# Antibody variants against a NifX-family protein

The target is a bacterial protein of the NifX family, predicted to bind an Fe-Mo cluster.

Target sequence: MKIAISTSGTTLEADLDKRFGRAEKFVIYDLEKDTFEVIDNTQNLNLPQGAGIQAGKTIAGSGAGAIITGHVGPKAYTTLNSADIDIYFAEGGTIKSLVEDFKNNKLTKAEGPDKEGHWS

The modelled site spans helical surfaces, an acidic loop with its adjoining strand, and the target's N terminus. The binder is an antibody Fv, with VH and VL each numbered sequentially.

Starting design: VH: QVQLVQSGAEVKKPGASVKVSCKASGYTRGSNKLNWMRQAPGQGLEWMGWIVMDIGIKTYADKFQGRVTFTLDTSISTAYMELSRLRSDDTAVYYCARLRLTPDTVRSYWGQGTLVTVSS VL: DVVMTQSPLSLPVTLGQPASISCRSSQSLLYRPNKNRLHWYLQKPGQSPQLLIYLASNRASGVPDRFSGSGSGTDFTLKISRVEAEDVGVYYCMQNILSPLTFGQGTKLEIK

Backbone model:
Amino acid sequence: MKIAISTSGTTLEADLDKRFGRAEKFVIYDLEKDTFEVIDNTQNLNLPQGAGIQAGKTIAGSGAGAIITGHVGPKAYTTLNSADIDIYFAEGGTIKSLVEDFKNNKLTKAEGPDKEGHWS
Amino acid sequence: QVQLVQSGAEVKKPGASVKVSCKASGYTRGSNKLNWMRQAPGQGLEWMGWIVMDIGIKTYADKFQGRVTFTLDTSISTAYMELSRLRSDDTAVYYCARLRLTPDTVRSYWGQGTLVTVSS
Amino acid sequence: DVVMTQSPLSLPVTLGQPASISCRSSQSLLYRPNKNRLHWYLQKPGQSPQLLIYLASNRASGVPDRFSGSGSGTDFTLKISRVEAEDVGVYYCMQNILSPLTFGQGTKLEIK
């Protein structure tokens, strides 16, 4: 299984970027092989609207089955859910620590834009 | 009720193309990832790829990359699979399927299948 | 790609007797503690595949309780406690942990 993590860096020591649609990059981590690739998202940073939908399409095309991020708006949620991508929320941490948190079931799965209370 | 209705059987010559349709009827909200499979006579199932019907993101299995194209007509809730440069070993029943197999959602809807026969 | 290997490929059974089908994957299908992306399908003659068991051990809606699934990681088993005539067909295990989705070779169950 592959998982995606929103970030501004290019290594496993990079921090989570809690923004989904406007994150500079996504790390795509292969849980079985313990390898990763980095997908650039910088062309979406200045979109007047639709950054979340475009990021959602990017993750859908990556082969990831889950995304770890800090915030997902309703349209981005719909895009990810349509592609059967589970959404997990985190308040911070390095990419490496979040991969371990995911493996150990320490992250909260989103059940909708309004269910987890960290969107407002 | 979600139903998937496929186009009728086809007979093709080697080198031709075939386009199989898959019309979704009933309520289509939730997972919109549409898988394409095939099954050669007397053999098992082979995954060809998927398309997310509401956003058009596609994944092709490596074996079919360059020969298969998934397209979508959202106005009639219909997806298409086109396979080009047909060979005799492309003779198979082709299926479209909506699959979501999670603890929260269990959906396994298959079209009735479309027999494509490739013979000289 | 994840290779799915079924055993046996041909399974003649006496009506009313138990049957057991093994599925082995080339990689672990465990994506969380006690959660495996392994599913079982039955394809009856002339029909599309129908879901029997999802996530290794859960019966799909309408599936009789004589069907049960077990296993974790790389080794999985489908059991039929008492085979009935309607159980004839080809059984497939399928994984959806990684693309491409892959199926076992199939196990043809027949009444002898």
């Amino acid at each position: 299984m592959k998982i995606a993590i929103s970030t501004s860096g290019t290594t496993l020591e990079a921090d989570l970027d809690k923004r989904f649609g406007r994150a500079e990059k996504f790390v795509i981590y292969d849980l079985e092989k313990d390898t990763f690739e980095v997908i650039d998202n910088t062309q979406n940073l200045n979109l007047p609207q639709g950054a979340g939908i475009q990021a959602g399409k990017t993750i859908a095309g990556s082969g990831a089955g889950a995304i770890i991020t800090g915030h997902v708006g309703p349209k981005a949620y719909t895009t990810l859910n349509s592609a059967d991508i589970d959404i997990y929320f985190a308040e911070g941490g390095t990419i490496k620590s979040l991969v371990e948190d995911f493996k150990n079931n320490k992250l909260t799965k989103a059940e909708g834009p309004d269910k987890e209370g960290h969107w407002s | 009720q979600v139903q998937l209705v496929q186009s009728g059987a086809e007979v093709k010559k080697p080198g031709a193309s075939v386009k199989v349709s898959c019309k979704a009827s009933g309520y289509t909200r939730g997972s919109n990832k549409l898988n394409w499979m095939r099954q050669a006579p007397g053999q098992g199932l082979e995954w060809m790829g998927w398309i997310v019907m509401d956003i058009g993101i596609k994944t092709y299995a490596d074996k079919f990359q360059g020969r298969v194209t998934f397209t979508l007509d959202t106005s009639i809730s219909t997806a298409y699979m086109e396979l080009s440069r047909l060979r005799s070993d492309d003779t198979a029943v082709y299926y479209c399927a909506r699959l979501r197999l999670t603890p929260d959602t269990v959906r396994s809807y298959w079209g009735q299948g479309t027999l494509v026969t490739v013979s000289s | 790609d994840v290779v799915m290997t079924q055993s046996p490929l041909s399974l003649p059974v006496t009506l009313g007797q138990p049957a057991s089908i093994s599925c082995r994957s080339s990689q672990s299908l465990l994506y969380r503690p006690n959660k495996n992306r392994l599913h079982w399908y039955l394809q009856k003659p002339g029909q599309s595949p129908q879901l029997l068991i999802y996530l290794a051990s859960n019966r799909a809606s309408g599936v009789p309780d004589r069907f049960s699934g077990s296993g974790s990681g790389t080794d999985f088993t489908l059991k039929i406690s008492r085979v009935e005539a309607e159980d004839v067909g080809v059984y497939y295990c399928m994984q959806n942990i990684l693309s491409p989705l892959t199926f076992g070779q199939g196990t043809k169950l027949e009444i002898k």

All structures and outcomes here are computed predictions, and no binding has been measured. Each variant makes one substitution in the working design, the best so far, and is compared with it.

## VH CDR-H2 and the helices

The first variant changes V to T at position 52 of VH, where valine rests against target S82 and A83. When this substitution is applied, contact with the target is expected to weaken, so valine stays. Threonine cannot be placed reliably. The two are similar in size, which suggests that a hydroxyl is unwelcome in this close contact.

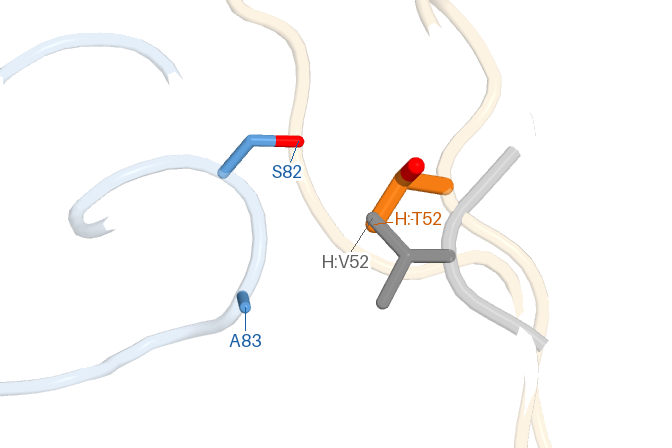
V to T at VH position 52, with the old side chain in gray, the new one in orange, and target S82 and A83 in blue. Dashes in these pictures mark polar contacts in a single prediction; a bond that most other predictions lack is treated as absent in the text.

I to F at position 57 of VH replaces an isoleucine lying against target K57 and A60. Predicted affinity is lower than for the working design, which is retained. The new pose is uncertain, but a rigid ring may be too bulky beside this helix.

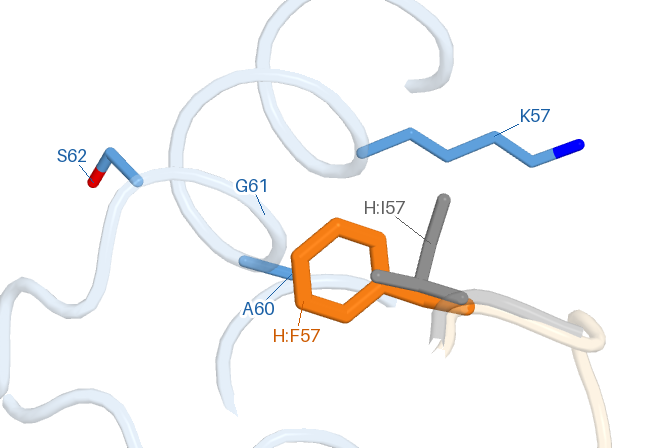
I to F at VH position 57, laid onto the earlier design's pose, with target K57, A60, G61 and S62.

## The CDR1 loops

R to D at position 32 of VL replaces an arginine that hydrogen bonds to target Y88 and N105 and leans on Y88 and F102. The aspartate form is predicted to grip less tightly and is set aside. No dependable pose emerges. Besides reversing the charge, aspartate is probably too short to span these residues.

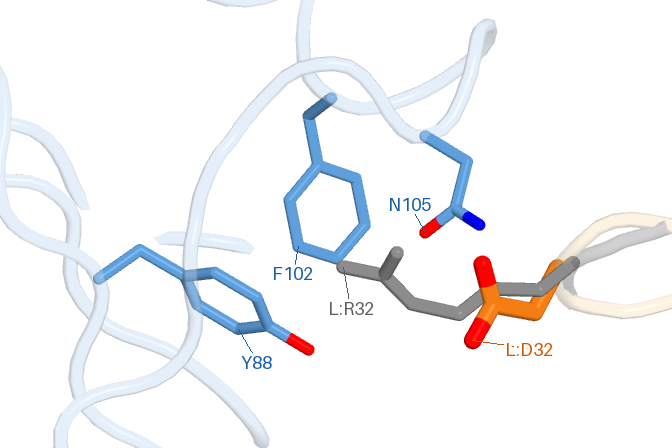
R to D at VL position 32, with target Y88, F102 and N105.

G to H at position 30 of VH adds a side chain where glycine only grazes target S82. With this substitution, modelled binding weakens, and glycine is kept. Histidine's contacts are unresolved. The loop may need glycine's small size or its freedom to adopt unusual backbone angles.

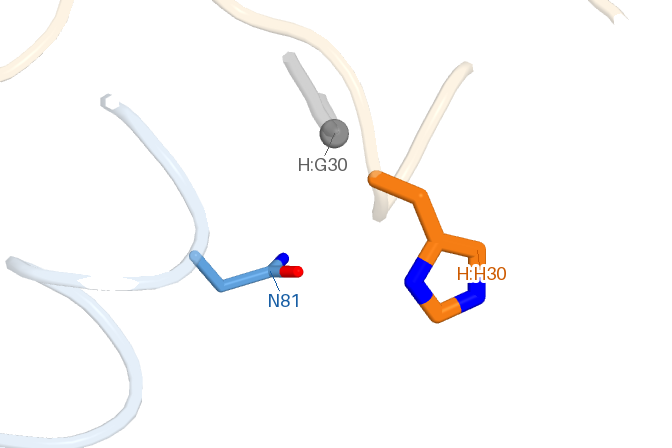
G to H at VH position 30, with target N81.

S to R at position 28 of VL alters a serine in marginal contact with target E32. Predicted affinity is similar, so the working design stands. Arginine also just brushes E32, forming no salt bridge, which may explain why the added charge brings nothing. Elsewhere, VH K33 loses its hydrogen bond to the target A83 backbone.

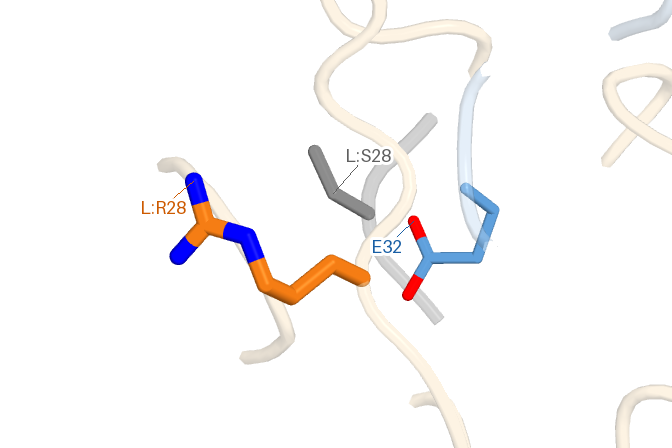
S to R at VL position 28, with target E32.

K to L at position 33 of VH removes that lysine, which in the working design bonds to the target A83 backbone and touches A83 and D84. The leucine form is expected to hold less tightly and is dropped. Its placement is uncertain, but a branched, nonpolar side chain plausibly suits the acidic D84 less well.

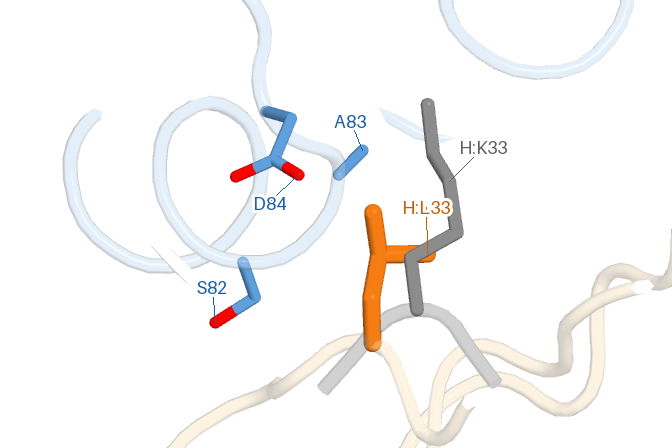
K to L at VH position 33, with target S82, A83 and D84.

## VH at the helix face and acidic loop

I to V at position 57 of VH shortens the side chain that meets target K57 and A60. Once it is applied, the predicted interaction strengthens, and VH V57 enters the working design. Valine touches the same residues, so the contacts alone do not explain the gain. A smaller branched side chain may simply sit more comfortably against the helix.

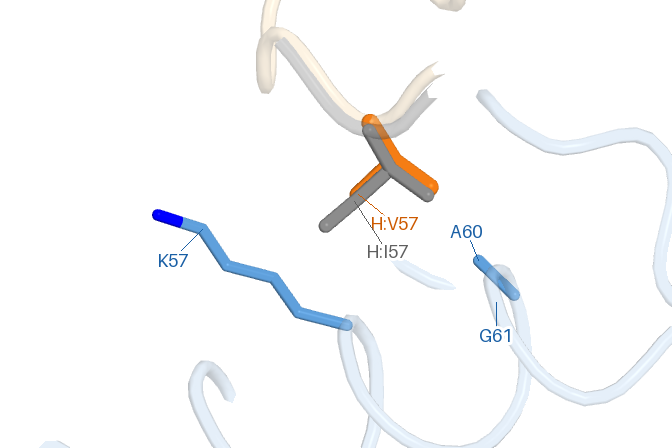
I to V at VH position 57, with target K57, A60 and G61.

R to Q at position 100 of VH, in CDR-H3, replaces an arginine that now forms salt bridges with target D84 and D86 and lies against D84. Computed affinity is about the same, and arginine remains. Glutamine still touches D84 and hydrogen bonds to it, while VH S31 trades its hydrogen bond with D84 for simple packing. A neutral polar contact apparently can stand in for the charge pairing.

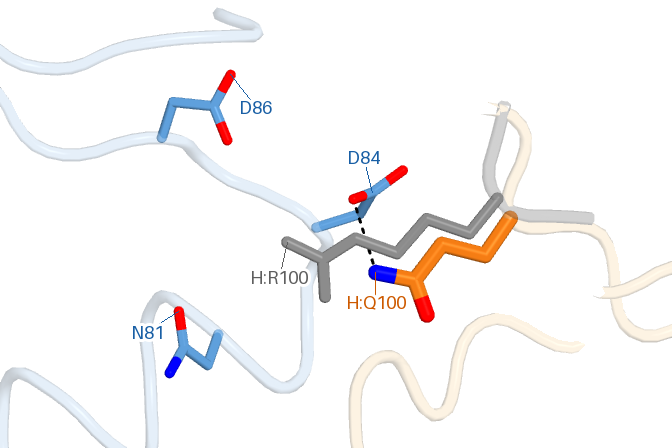
R to Q at VH position 100, with target N81, D84 and D86.

## VL around the target's N terminus

Q to H at position 27 of VL, in CDR-L1, exchanges a glutamine that rests on target E32. The histidine form is predicted to grip about as tightly and is not adopted. Histidine makes no lasting target contact, and VL L98 loses touch with target K2, suggesting that both contacts are dispensable.

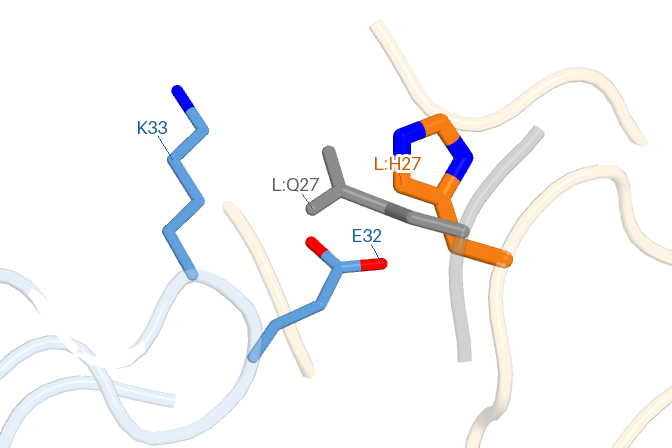
Q to H at VL position 27, with target E32 and K33.

I to F at position 97 of VL, in CDR-L3, enlarges a side chain that touches target M1. Binding is expected to persist essentially unchanged, so isoleucine stays. Phenylalanine meets target M1 and E32, and its backbone hydrogen bonds to that of M1. VL L98 meanwhile shifts from target K2 to E32. Extra contact at this edge seems to add little.

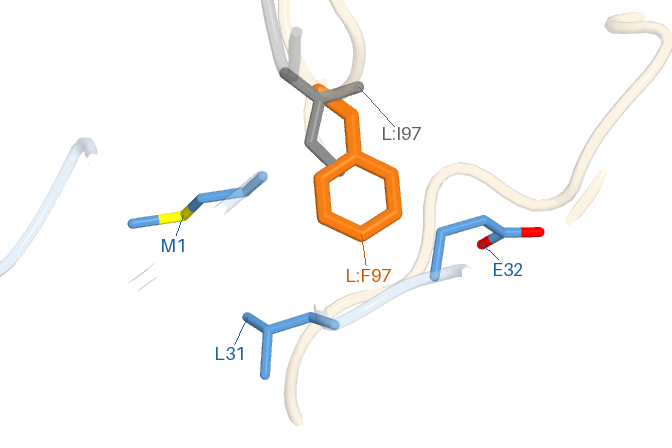
I to F at VL position 97, with target M1, L31 and E32.

L to S at position 98 of VL replaces the neighboring leucine, which lies against target M1 and K2. Predicted affinity is higher, and VL S98 is carried forward. Serine has no stable contact with the target, so no new interaction accounts for this. A small polar residue may relieve crowding or suit an exposed position better.

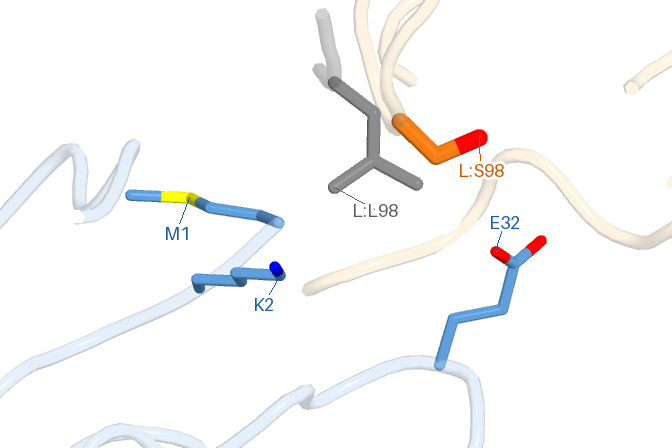
L to S at VL position 98, with target M1, K2 and E32.

## VL CDR-L1 and the aromatic patch

R to F at position 32 of VL replaces an arginine that now touches target F102 and N105, hydrogen bonding to N105 and the F102 backbone. The phenylalanine form has a looser predicted grip, so arginine is retained. The ring keeps only the contact with F102. Taken with the aspartate variant, this suggests that the position needs both reach and hydrogen-bond donors.

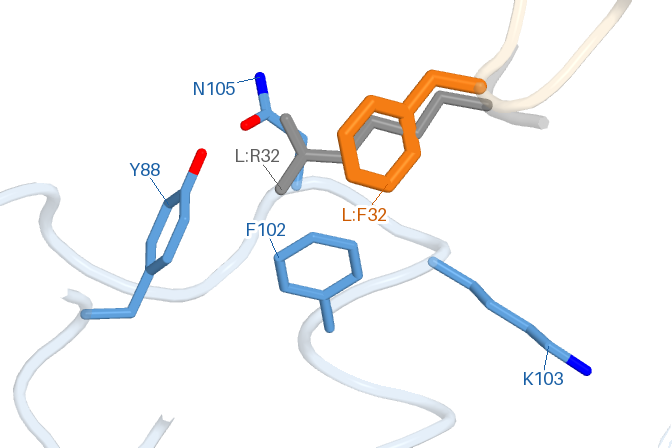
R to F at VL position 32, with target Y88, F102, K103 and N105.

## VH CDR-H1 and CDR-H2

V to Y at position 57 of VH puts a phenol ring where valine meets target K57 and A60. When it is applied, contact with the target is predicted to weaken sharply, and valine stays. Tyrosine has no trustworthy pose. As with phenylalanine earlier, bulk is the likely problem.

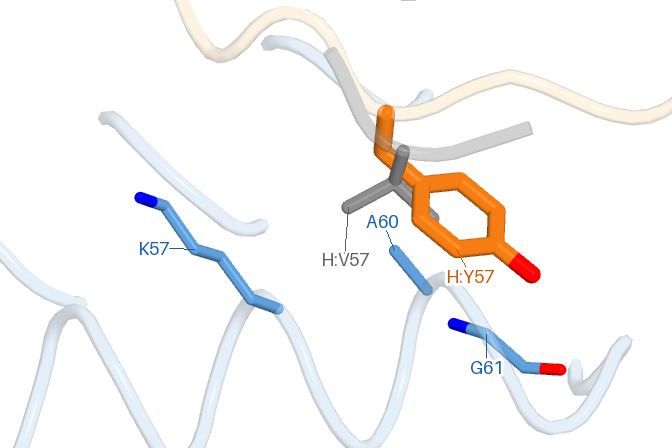
V to Y at VH position 57, with target K57, A60 and G61.

K to R at position 33 of VH changes a lysine that at this stage just rests against target D84. Computed affinity is lower, so lysine remains. Arginine keeps that contact and hydrogen bonds to the target A83 backbone, which leaves the loss unexplained. Since leucine also fares worse, lysine's combination of charge and slender shape may matter.

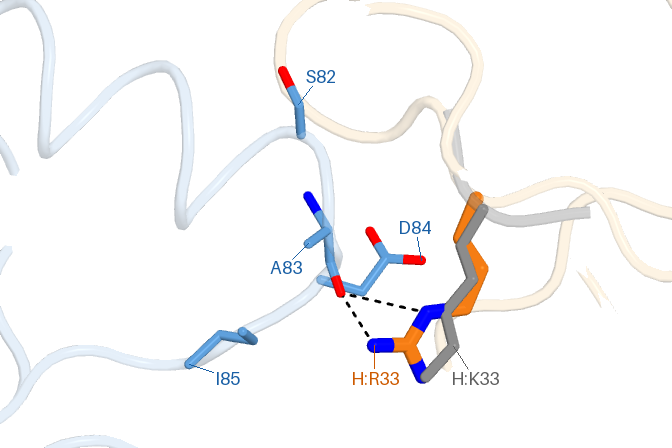
K to R at VH position 33, with target S82, A83, D84 and I85.

V to F at position 57 of VH replaces the valine beside target K57 and A60. This form is predicted to grip far less tightly and is set aside. The ring meets target A60 and G61 but leaves K57, while VH D54 gains packing against target S82. Together, the variants at this position point to limited room along the helix.

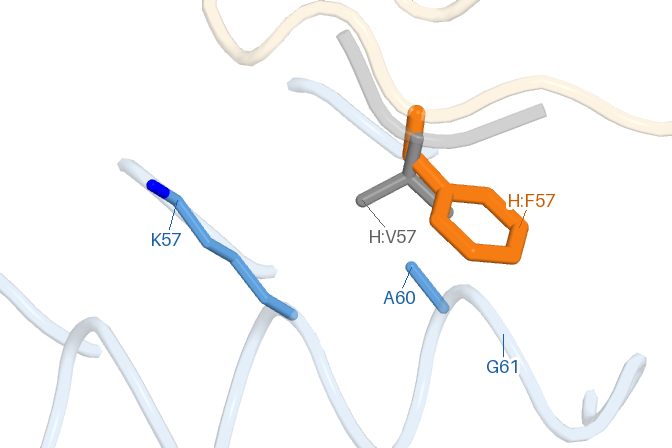
V to F at VH position 57, with target K57, A60 and G61.

T to Q at position 59 of VH alters a CDR-H2 threonine with no persistent target contact. With this substitution, binding is expected to strengthen, and VH Q59 joins the working design. Glutamine makes no consistent contact either, and VH R100 loses a hydrogen bond to the target D84 backbone. The contacts do not explain the gain, which may be an indirect effect on loop position.

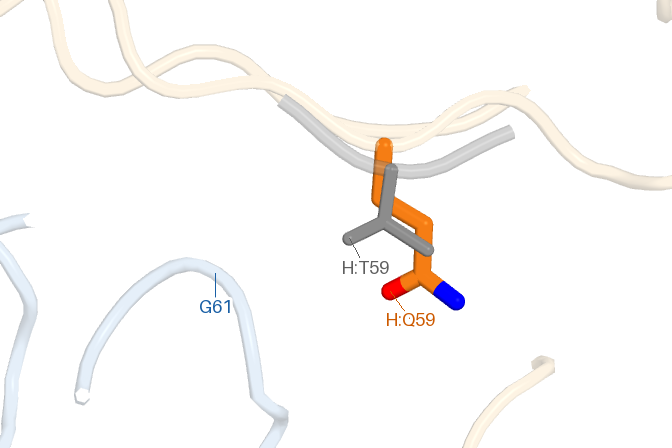
T to Q at VH position 59, with target G61.

## The whole interface

The best design carries I to V at position 57 and T to Q at position 59 of VH, plus L to S at position 98 of VL. It ranks far above the start in the predictions, though its interface is modelled with only moderate confidence.

Final design: VH: QVQLVQSGAEVKKPGASVKVSCKASGYTRGSNKLNWMRQAPGQGLEWMGWIVMDIGVKQYADKFQGRVTFTLDTSISTAYMELSRLRSDDTAVYYCARLRLTPDTVRSYWGQGTLVTVSS VL: DVVMTQSPLSLPVTLGQPASISCRSSQSLLYRPNKNRLHWYLQKPGQSPQLLIYLASNRASGVPDRFSGSGSGTDFTLKISRVEAEDVGVYYCMQNISSPLTFGQGTKLEIK

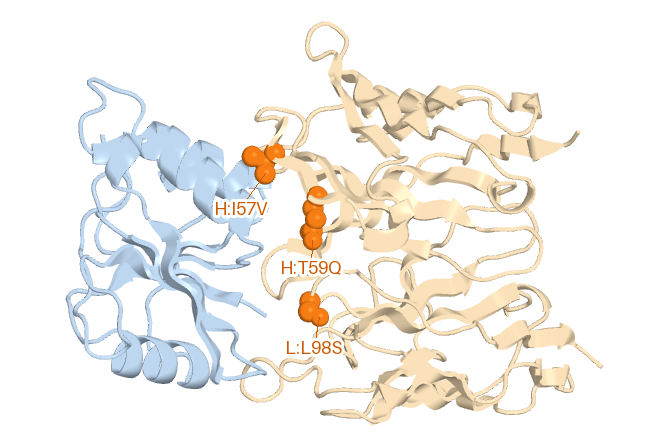
The final complex, with the target in pale blue, the binder in pale orange, and side chains that differ from the start as orange spheres.

The predictions favor a binder centered on target S82 to D84. The CDR-H1 backbone and VH D54 hydrogen bond to S82, while VH S31, K33 and R100 gather around D84. Glycine is preferred at VH 30, lysine at VH 33 and nonpolar valine at VH 52, whereas VH 100 accepts arginine or glutamine. Further out, VH D104 pairs with target K109, and VL 32 favors a long hydrogen-bond donor, arginine, against target Y88, F102 and N105.

At the helix bearing target K57 and A60, the predictions favor compact valine at VH 57. They also prefer the polar VH Q59 and VL S98, although neither holds a steady contact. They disfavor aromatic rings at VH 57 and an acidic or purely hydrophobic residue at VL 32, and show no benefit from larger side chains near target M1 and E32.